# Design review of a minibinder against a bacterial cyclophilin-like protein

The target was a bacterial cyclophilin-like domain-containing protein, possibly a single domain of it. Its site spanned several strands and their neighbouring loops, mixing aromatic and aliphatic side chains with acidic ones.

Target sequence: MQITVSTNGVSIAYELNDSTASKELYAQLPMTIEVEDYGGLEKIFYPPNKLATSDTPLVKKANVGTLAYYAPWGDVVMFYKGFGSASGLYELGHAVSGADQITSLSGTIQIEKSGD

Starting sequence of the 67-residue binder: VPARYSEAERRRAMAAHGLEILRDYRNGKTEDFPNDAAYFKLRVEADPDLARNGFFQALLERMERLL

The two are predicted to dock like this:
């Protein structure tokens, strides 16, 4: 499962793992949604429906390009700096292209299934 | 629109999560605590409704004393 996040000529491709949370995110695409920046580490968005985290691995080490889900808030996290592990932070996948452009995401973004 | 993530639902989930972090520390899971506390603080401080809440302020103070 691969997704594309895009806005204003910026494009990031993510490879999703085969977890429950990743499948639920994929099933809600396409979406047009607002992105927010948090803590100088991450860009986030809120999928329309919260993701179930059964059978979903915790993030072991967040790196540049890690895609995660923070269950207590219900938001998807696009890391552009490293952090490490944190409880409540589930791994969805990683960037396969465009990771250096994550910091440029702002305002309204489009999230689509790749190949659609 | 944030309405599908009610403030009460987020507040409840975060309260349970913060208490779980402290409980795990008490039960000997001390190696992970600095990162768990740091990320929890980042998320609490980013949300005005949580940051102003006395319960969350007390949780952050408790975590800081344990670091």
């Amino acid at each position: 499962m691969q997704i594309t996040v895009s806005t204003n000529g910026v494009s990031i491709a993510y490879e999703l793992n085969d977890s429950t949370a990743s499948k639920e995110l994929y099933a809600q695409l396409p979406m047009t949604i607002e992105v927010e920046d948090y803590g100088g580490l991450e860009k986030i968005f809120y999928p329309p429906n919260k993701l179930a985290t059964s059978d979903t691995p915790l993030v072991k080490k967040a790196n540049v390009g890690t895609l995660a889900y923070y269950a207590p808030w219900g938001d998807v996290v696009m890391f552009y700096k490293g952090f490490g592990s944190a409880s409540g932070l589930y791994e969805l996948g990683h960037a396969v292209s465009g990771a250096d452009q994550i910091t440029s995401l702002s305002g309204t973004i489009q999230i689509e299934k790749s190949g659609d | 629109v944030p309405a599908r993530y009610s403030e009460a639902e987020r507040r409840r989930a975060m309260a349970a999560h913060g208490l779980e972090i402290l409980r795990d520390y008490r039960n000997g899971k001390t190696e992970d605590f600095p990162n768990d506390a740091a990320y929890f603080k980042l998320r609490v401080e980013a949300d005005p409704d949580l940051a102003r809440n006395g319960f969350f302020q007390a949780l952050l103070e408790r975590m800081e004393r344990l670091l």

All structures and outcomes described here were predicted, and none came from a binding measurement.

At the start, binder helix 2 placed Tyr39 against target Glu42, Tyr70, Phe83, Ala86 and Leu89, while its Arg43 formed salt bridges with target Glu42 and Asp75. Helix 1 laid Arg10, Met14 and His17 along a surface that included target Tyr70, Pro72, Trp73 and Ser87. Each step mutated the parent sequence, meaning the best design so far, and was judged against it.

## Helix flanks and the N-terminal loop

Step 1, F40L, left the modelled interface about the same. Both phenylalanine and leucine at this helix 2 position only grazed target Tyr70, suggesting that the ring contributed little. Binder Asp36 gained a hydrogen bond to target Ser87, while binder Arg10 lost its bond to target Tyr46. The mutation was not kept.

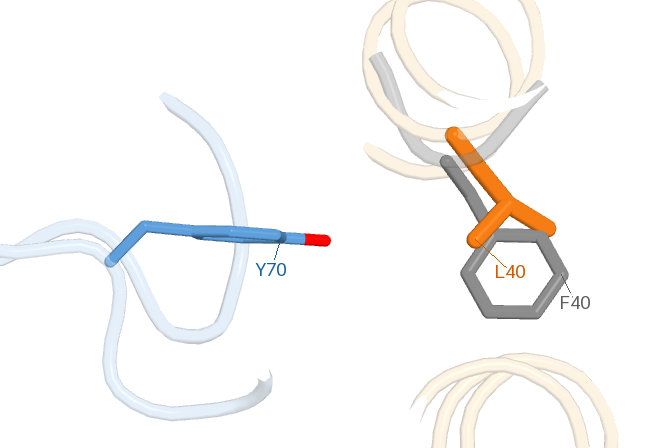
F40L beside target Tyr70, with the old side chain in gray, the new one in orange and the target in blue. Here and below, any dashes link polar atoms that lie close in one sampled model; only those that persist from model to model count as bonds in the text.

With E9Q+R10F in step 2, the modelled interface deteriorated, and the pair was dropped. In helix 1, Glu9 had made no steady contact, whereas Arg10 had hydrogen-bonded to target Tyr46 and leaned on target Trp73. Phenylalanine cannot supply that bond, a plausible cost, but the variant could not be placed reliably and neither mutation was tested alone.

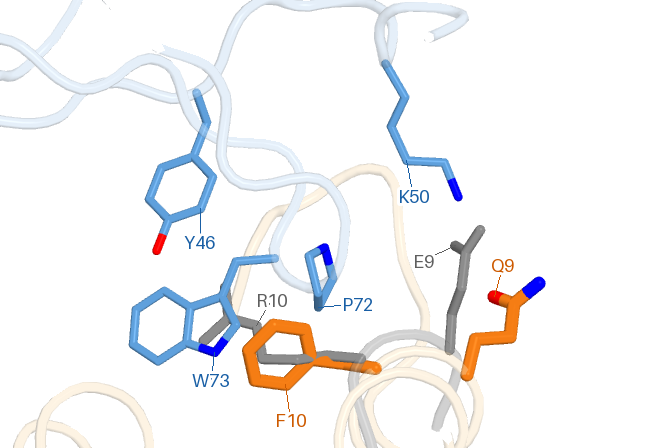
E9Q+R10F overlaid on the parent pose, near target Tyr46, Lys50, Pro72 and Trp73.

Step 3 introduced R4S+I21M, and the modelled interface held level. In the binder's N-terminal loop, Arg4 had brushed target Tyr46, while serine rested against target Lys50. Position 21 in helix 1 stayed in marginal contact with target Ser87. The parent sequence was retained.

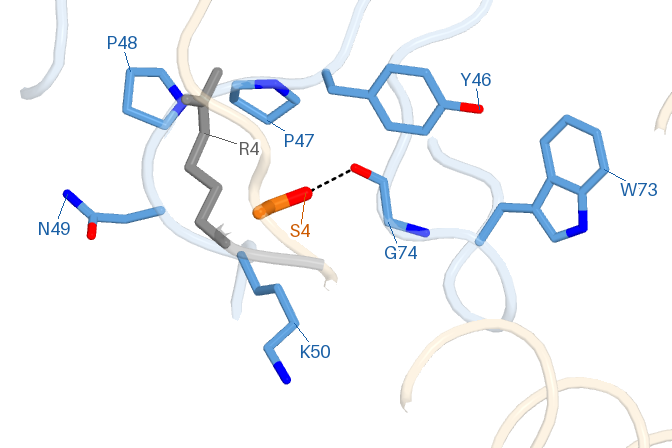
R4S beside target Tyr46, Pro48, Lys50 and Trp73.

In step 4, R4K+N35S improved the modelled interface and gave a new parent sequence. Binder Lys4 formed a salt bridge with target Glu36 and packed against target Tyr46. In helix 2, Asn35 had only skimmed target Phe83, Gly84 and Ser85, but the shorter serine hydrogen-bonded to the Ser85 backbone. Each mutation turned a glancing contact into a defined polar one, so either or both may have helped.

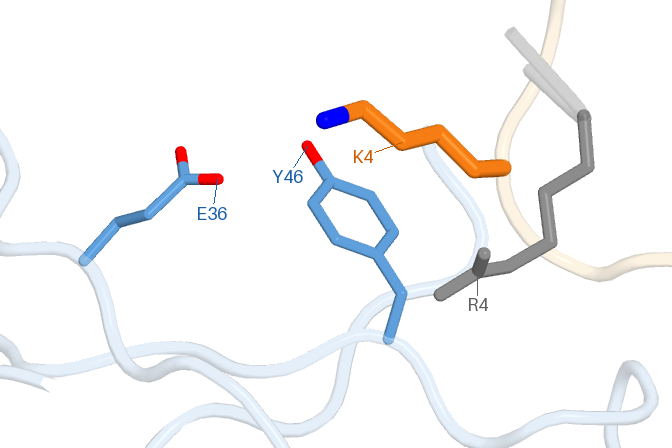
R4K with target Glu36 and Tyr46, the old binder overlaid on the new pose.

## The helix faces toward target Tyr38 and Ser87

Step 5 made L42H, and the modelled interface deteriorated sharply. Leu42 in helix 2 had packed against target Gly39 and Leu41, and with histidine no dependable pose emerged. In this sequence, the polar, rigid ring apparently could not replace that hydrophobic contact, and leucine stayed.

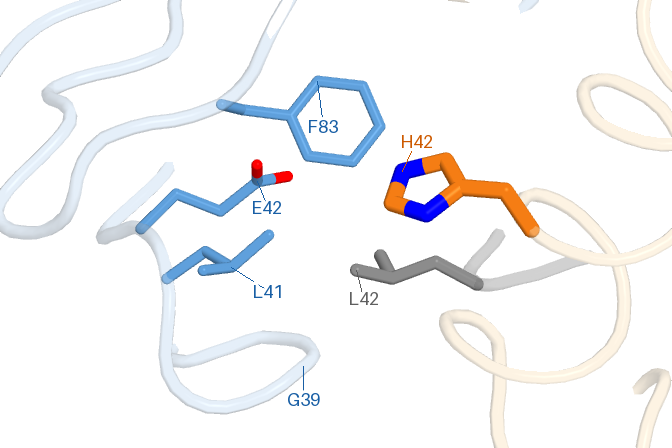
L42H overlaid on the parent pose, near target Gly39, Leu41, Glu42 and Phe83.

R10Y+H17F, in step 6, brought a large deterioration of the modelled interface and was discarded. Binder Arg10 had hydrogen-bonded to target Tyr46, and binder His17 had lain against target Pro72 and Ser87, bonding to the latter's backbone. Disturbing these polar anchors on helix 1 may explain the result, although the variant's placement was too uncertain to show it.

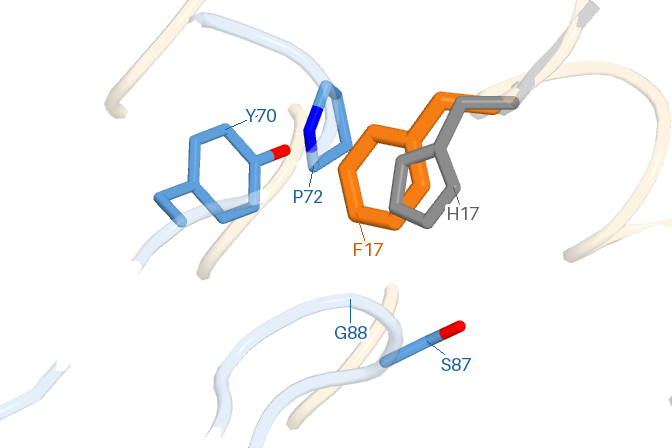
H17F overlaid on the parent pose, near target Tyr70, Pro72, Ser87 and Gly88.

After A46G in step 7, the modelled interface improved, and the mutation was carried forward. Ala46 in helix 2 had packed against target Tyr38, which glycine hardly reached. Binder Leu42 and Arg43 now packed against that tyrosine instead, and Arg43 added a backbone hydrogen bond to it. Glycine usually costs helix stability, but removing the methyl group seemingly let its neighbours settle closer.

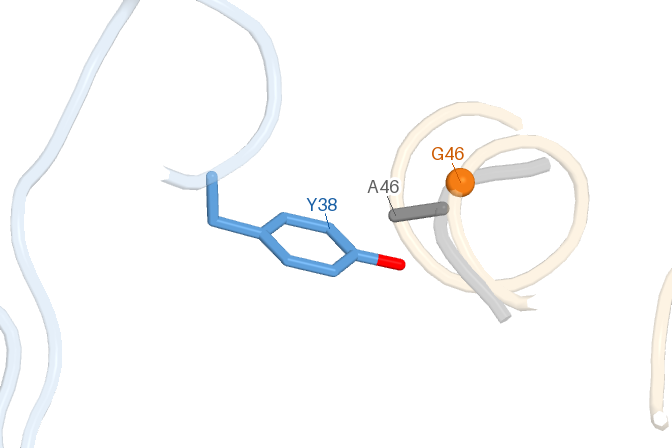
A46G beside target Tyr38.

Step 8 tested L42F, under which the modelled interface deteriorated severely. Binder Leu42 had fitted against target Tyr38, Gly39 and Leu41, whereas the phenylalanine variant found no reliable position and was rejected. Since both residues are hydrophobic, size or shape was the likelier problem.

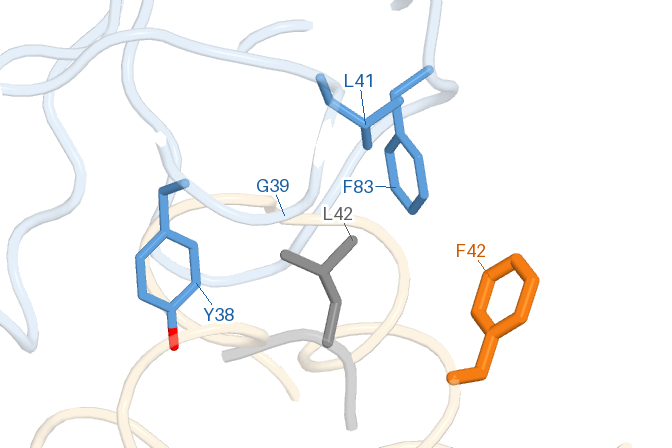
L42F overlaid on the parent pose, near target Tyr38, Gly39, Leu41 and Phe83.

D36S+L42H followed in step 9, and the modelled interface again deteriorated greatly, leaving the parent sequence in place. Besides replacing the leucine, the pair removed binder Asp36, which had rested on target Ser87 and hydrogen-bonded to its backbone. No trustworthy pose remained, and the effects of these helix 2 mutations could not be separated.

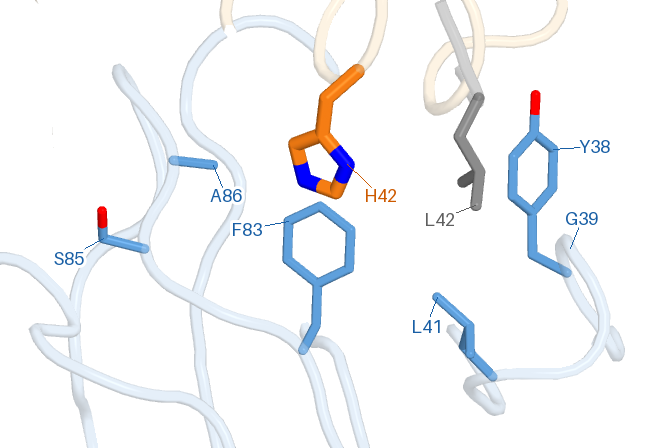
L42H overlaid on the parent pose, near target Tyr38, Gly39, Leu41 and Phe83.

## The binder's periphery and the acidic centre of the site

Step 10 combined P2H+N27E, which improved the modelled interface, and both were kept. Neither position 2 in the binder's loop nor position 27 in helix 1 touched the target steadily, before or after. Binder Ala3 gained packing against target Pro48, but the contacts offered no direct explanation.

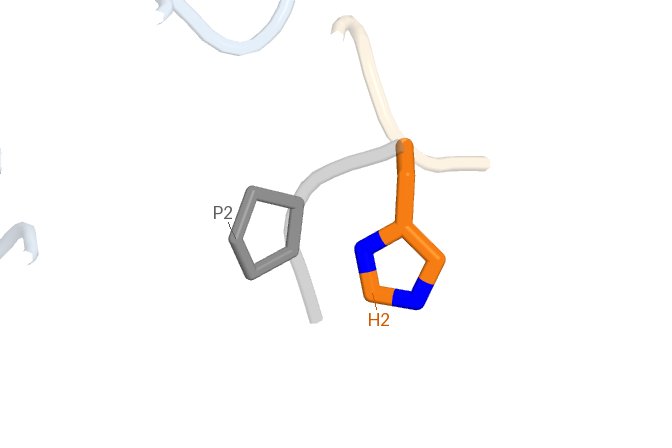
P2H, with the old binder overlaid on the new pose and no target residue near enough to draw.

With K4M+R43L in step 11, the modelled interface deteriorated steeply, and neither mutation was retained. Binder Met4 lay against target Lys50, giving up the lysine's salt bridge to target Glu36. Binder Leu43 still packed against target Tyr38, Tyr70 and Trp73, but could not pair with target Glu42 and Asp75. Lost charge pairing, at either position or both, probably outweighed the hydrogen bonds that binder His17 gained.

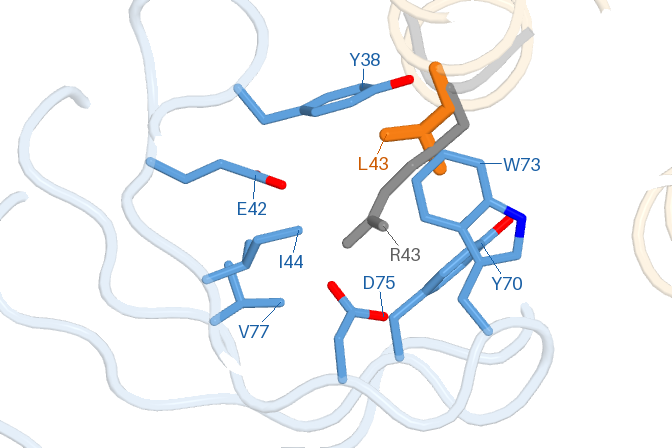
R43L among target Tyr38, Glu42, Tyr70, Trp73 and Asp75.

## Around target Trp73, Leu41 and Ser87

Y5L+L42V, in step 12, improved the modelled interface and entered the parent sequence. In the binder's loop, Tyr5 had touched target Lys50 and Trp73, and leucine kept only Trp73. Binder Val42 kept target Leu41 but lost Tyr38 and Gly39. Meanwhile, target Trp73 gained a backbone hydrogen bond from binder Arg10 and packing from Leu50 in helix 3. The smaller side chains may together have allowed a better fit around the tryptophan.

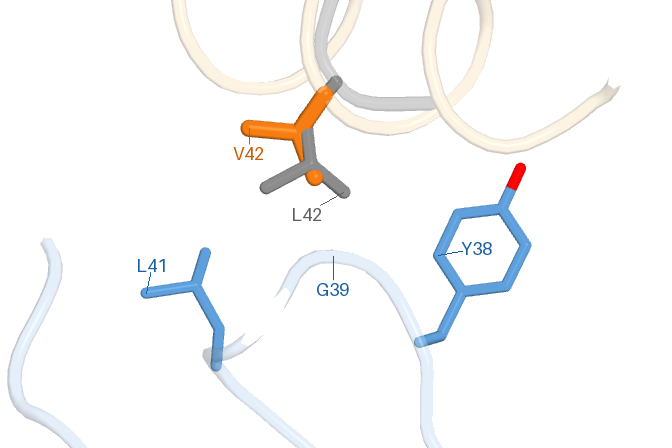
L42V beside target Tyr38, Gly39 and Leu41.

Step 13 applied D36S+V42H, and the modelled interface deteriorated heavily. Binder Asp36 had held the backbone of target Ser87, and binder Val42 had touched target Leu41. The variant had no well-defined pose to show which change mattered, and it was set aside.

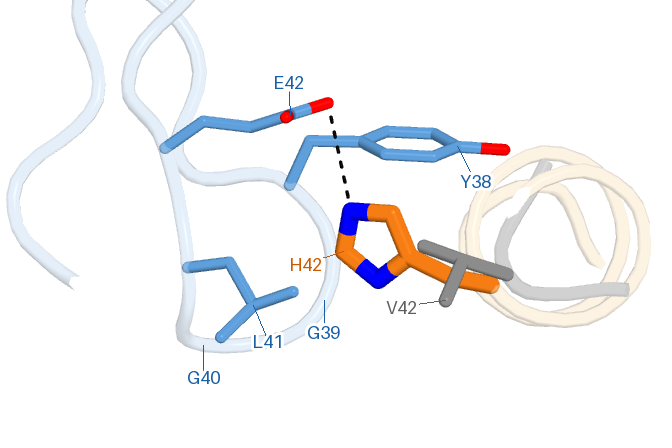
V42H near target Tyr38, Gly39, Leu41 and Glu42.

In step 14, R43L+L50M caused a large deterioration of the modelled interface and was rejected. Binder Leu43 again preserved the aromatic packing but lost the salt bridges to target Glu42 and Asp75. Binder Met50 left target Trp73 and only grazed target Tyr38. A new salt bridge from binder Arg10 to target Glu36 did not compensate. The parallel with step 11 implicated R43L, though it was never tested alone.

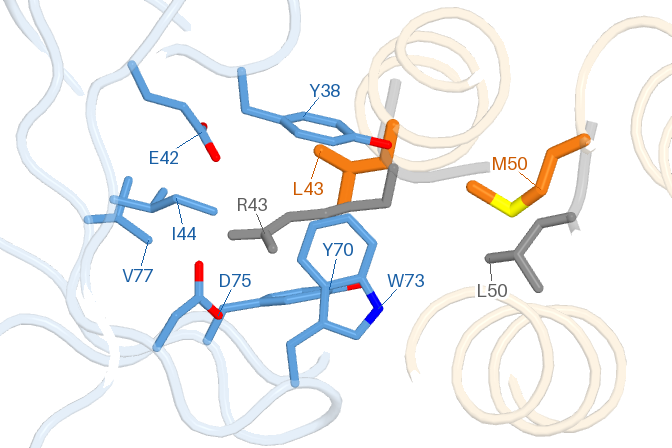
R43L+L50M among target Tyr38, Glu42, Tyr70, Trp73 and Asp75.

Step 15 made I21M by itself, and the modelled interface deteriorated, so isoleucine stayed. Both side chains packed from helix 1 against target Ser87, leaving the difference unexplained. The same mutation had been part of a neutral pair in step 3.

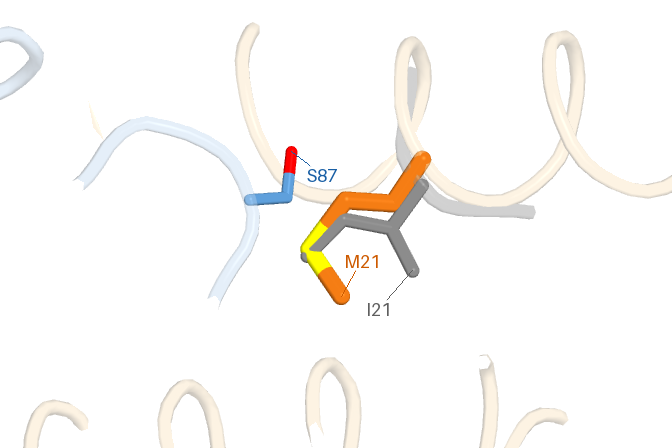
I21M beside target Ser87.

With V1Q+V42H in step 16, the modelled interface improved, and the pair was adopted. Binder position 1 made no steady contact in either form. Where binder Val42 had reached only target Leu41, histidine also packed against target Tyr38, Gly39 and Glu42 and hydrogen-bonded to that glutamate. Step 13 had put the same histidine into the same parent sequence, which suggests that D36S was harmful there, although V1Q may have helped here. Histidine's failure alone in step 5 may have reflected the absence of later mutations such as A46G.

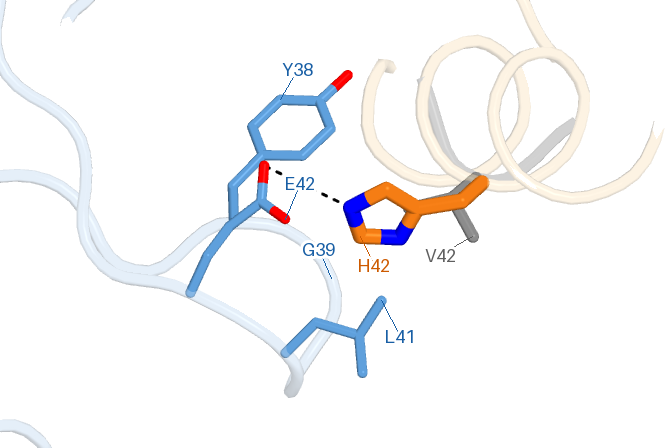
V42H with target Tyr38, Gly39, Leu41 and Glu42.

## The interface as a whole

The best design came from step 16 and carried V1Q+P2H+R4K+Y5L+N27E+N35S+L42H+A46G. Its modelled interface was greatly improved over the start and was predicted with confidence.

Final sequence: QHAKLSEAERRRAMAAHGLEILRDYREGKTEDFPSDAAYFKHRVEGDPDLARNGFFQALLERMERLL

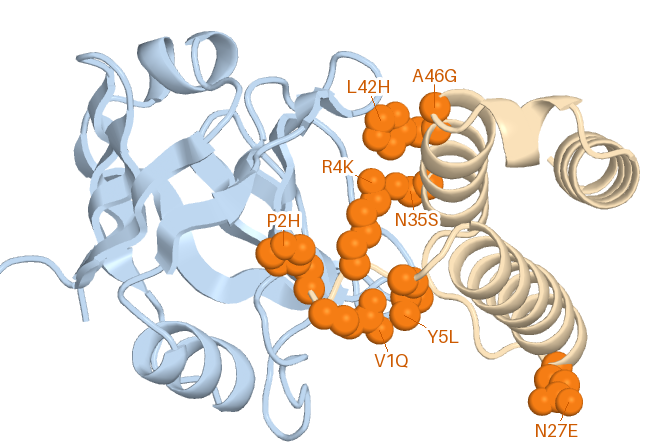
The final complex, with the target in pale blue, the binder in pale orange and side chains that differ from the start as orange spheres.

The predictions favored a binder whose helix 2 met the target's aromatic and acidic groups together. Binder Arg43 lay among target Tyr38, Tyr70 and Trp73 while pairing with Glu42 and Asp75. Binder Tyr39, never mutated, covered the hydrophobic patch around target Phe83 and hydrogen-bonded to target Glu42. Glycine was preferred to alanine at binder position 46, while position 42 accepted leucine or valine, and histidine only in the final background.

Around this core, the favored designs had Ser35, Asp36 and His17 bonding to the backbone of the target's Ser85–Ser87 loop, with binder Ile21 alongside. Binder Lys4 paired with target Glu36, and binder Leu5, Arg10, Met14 and Leu50 surrounded target Trp73.

The predictions disfavored phenylalanine at binder position 42 and gave no support to methionine at 21. On the less direct evidence of paired mutations, they also argued against removing the charge at 43, putting serine at 36, or replacing Arg10 and His17 with large hydrophobic rings.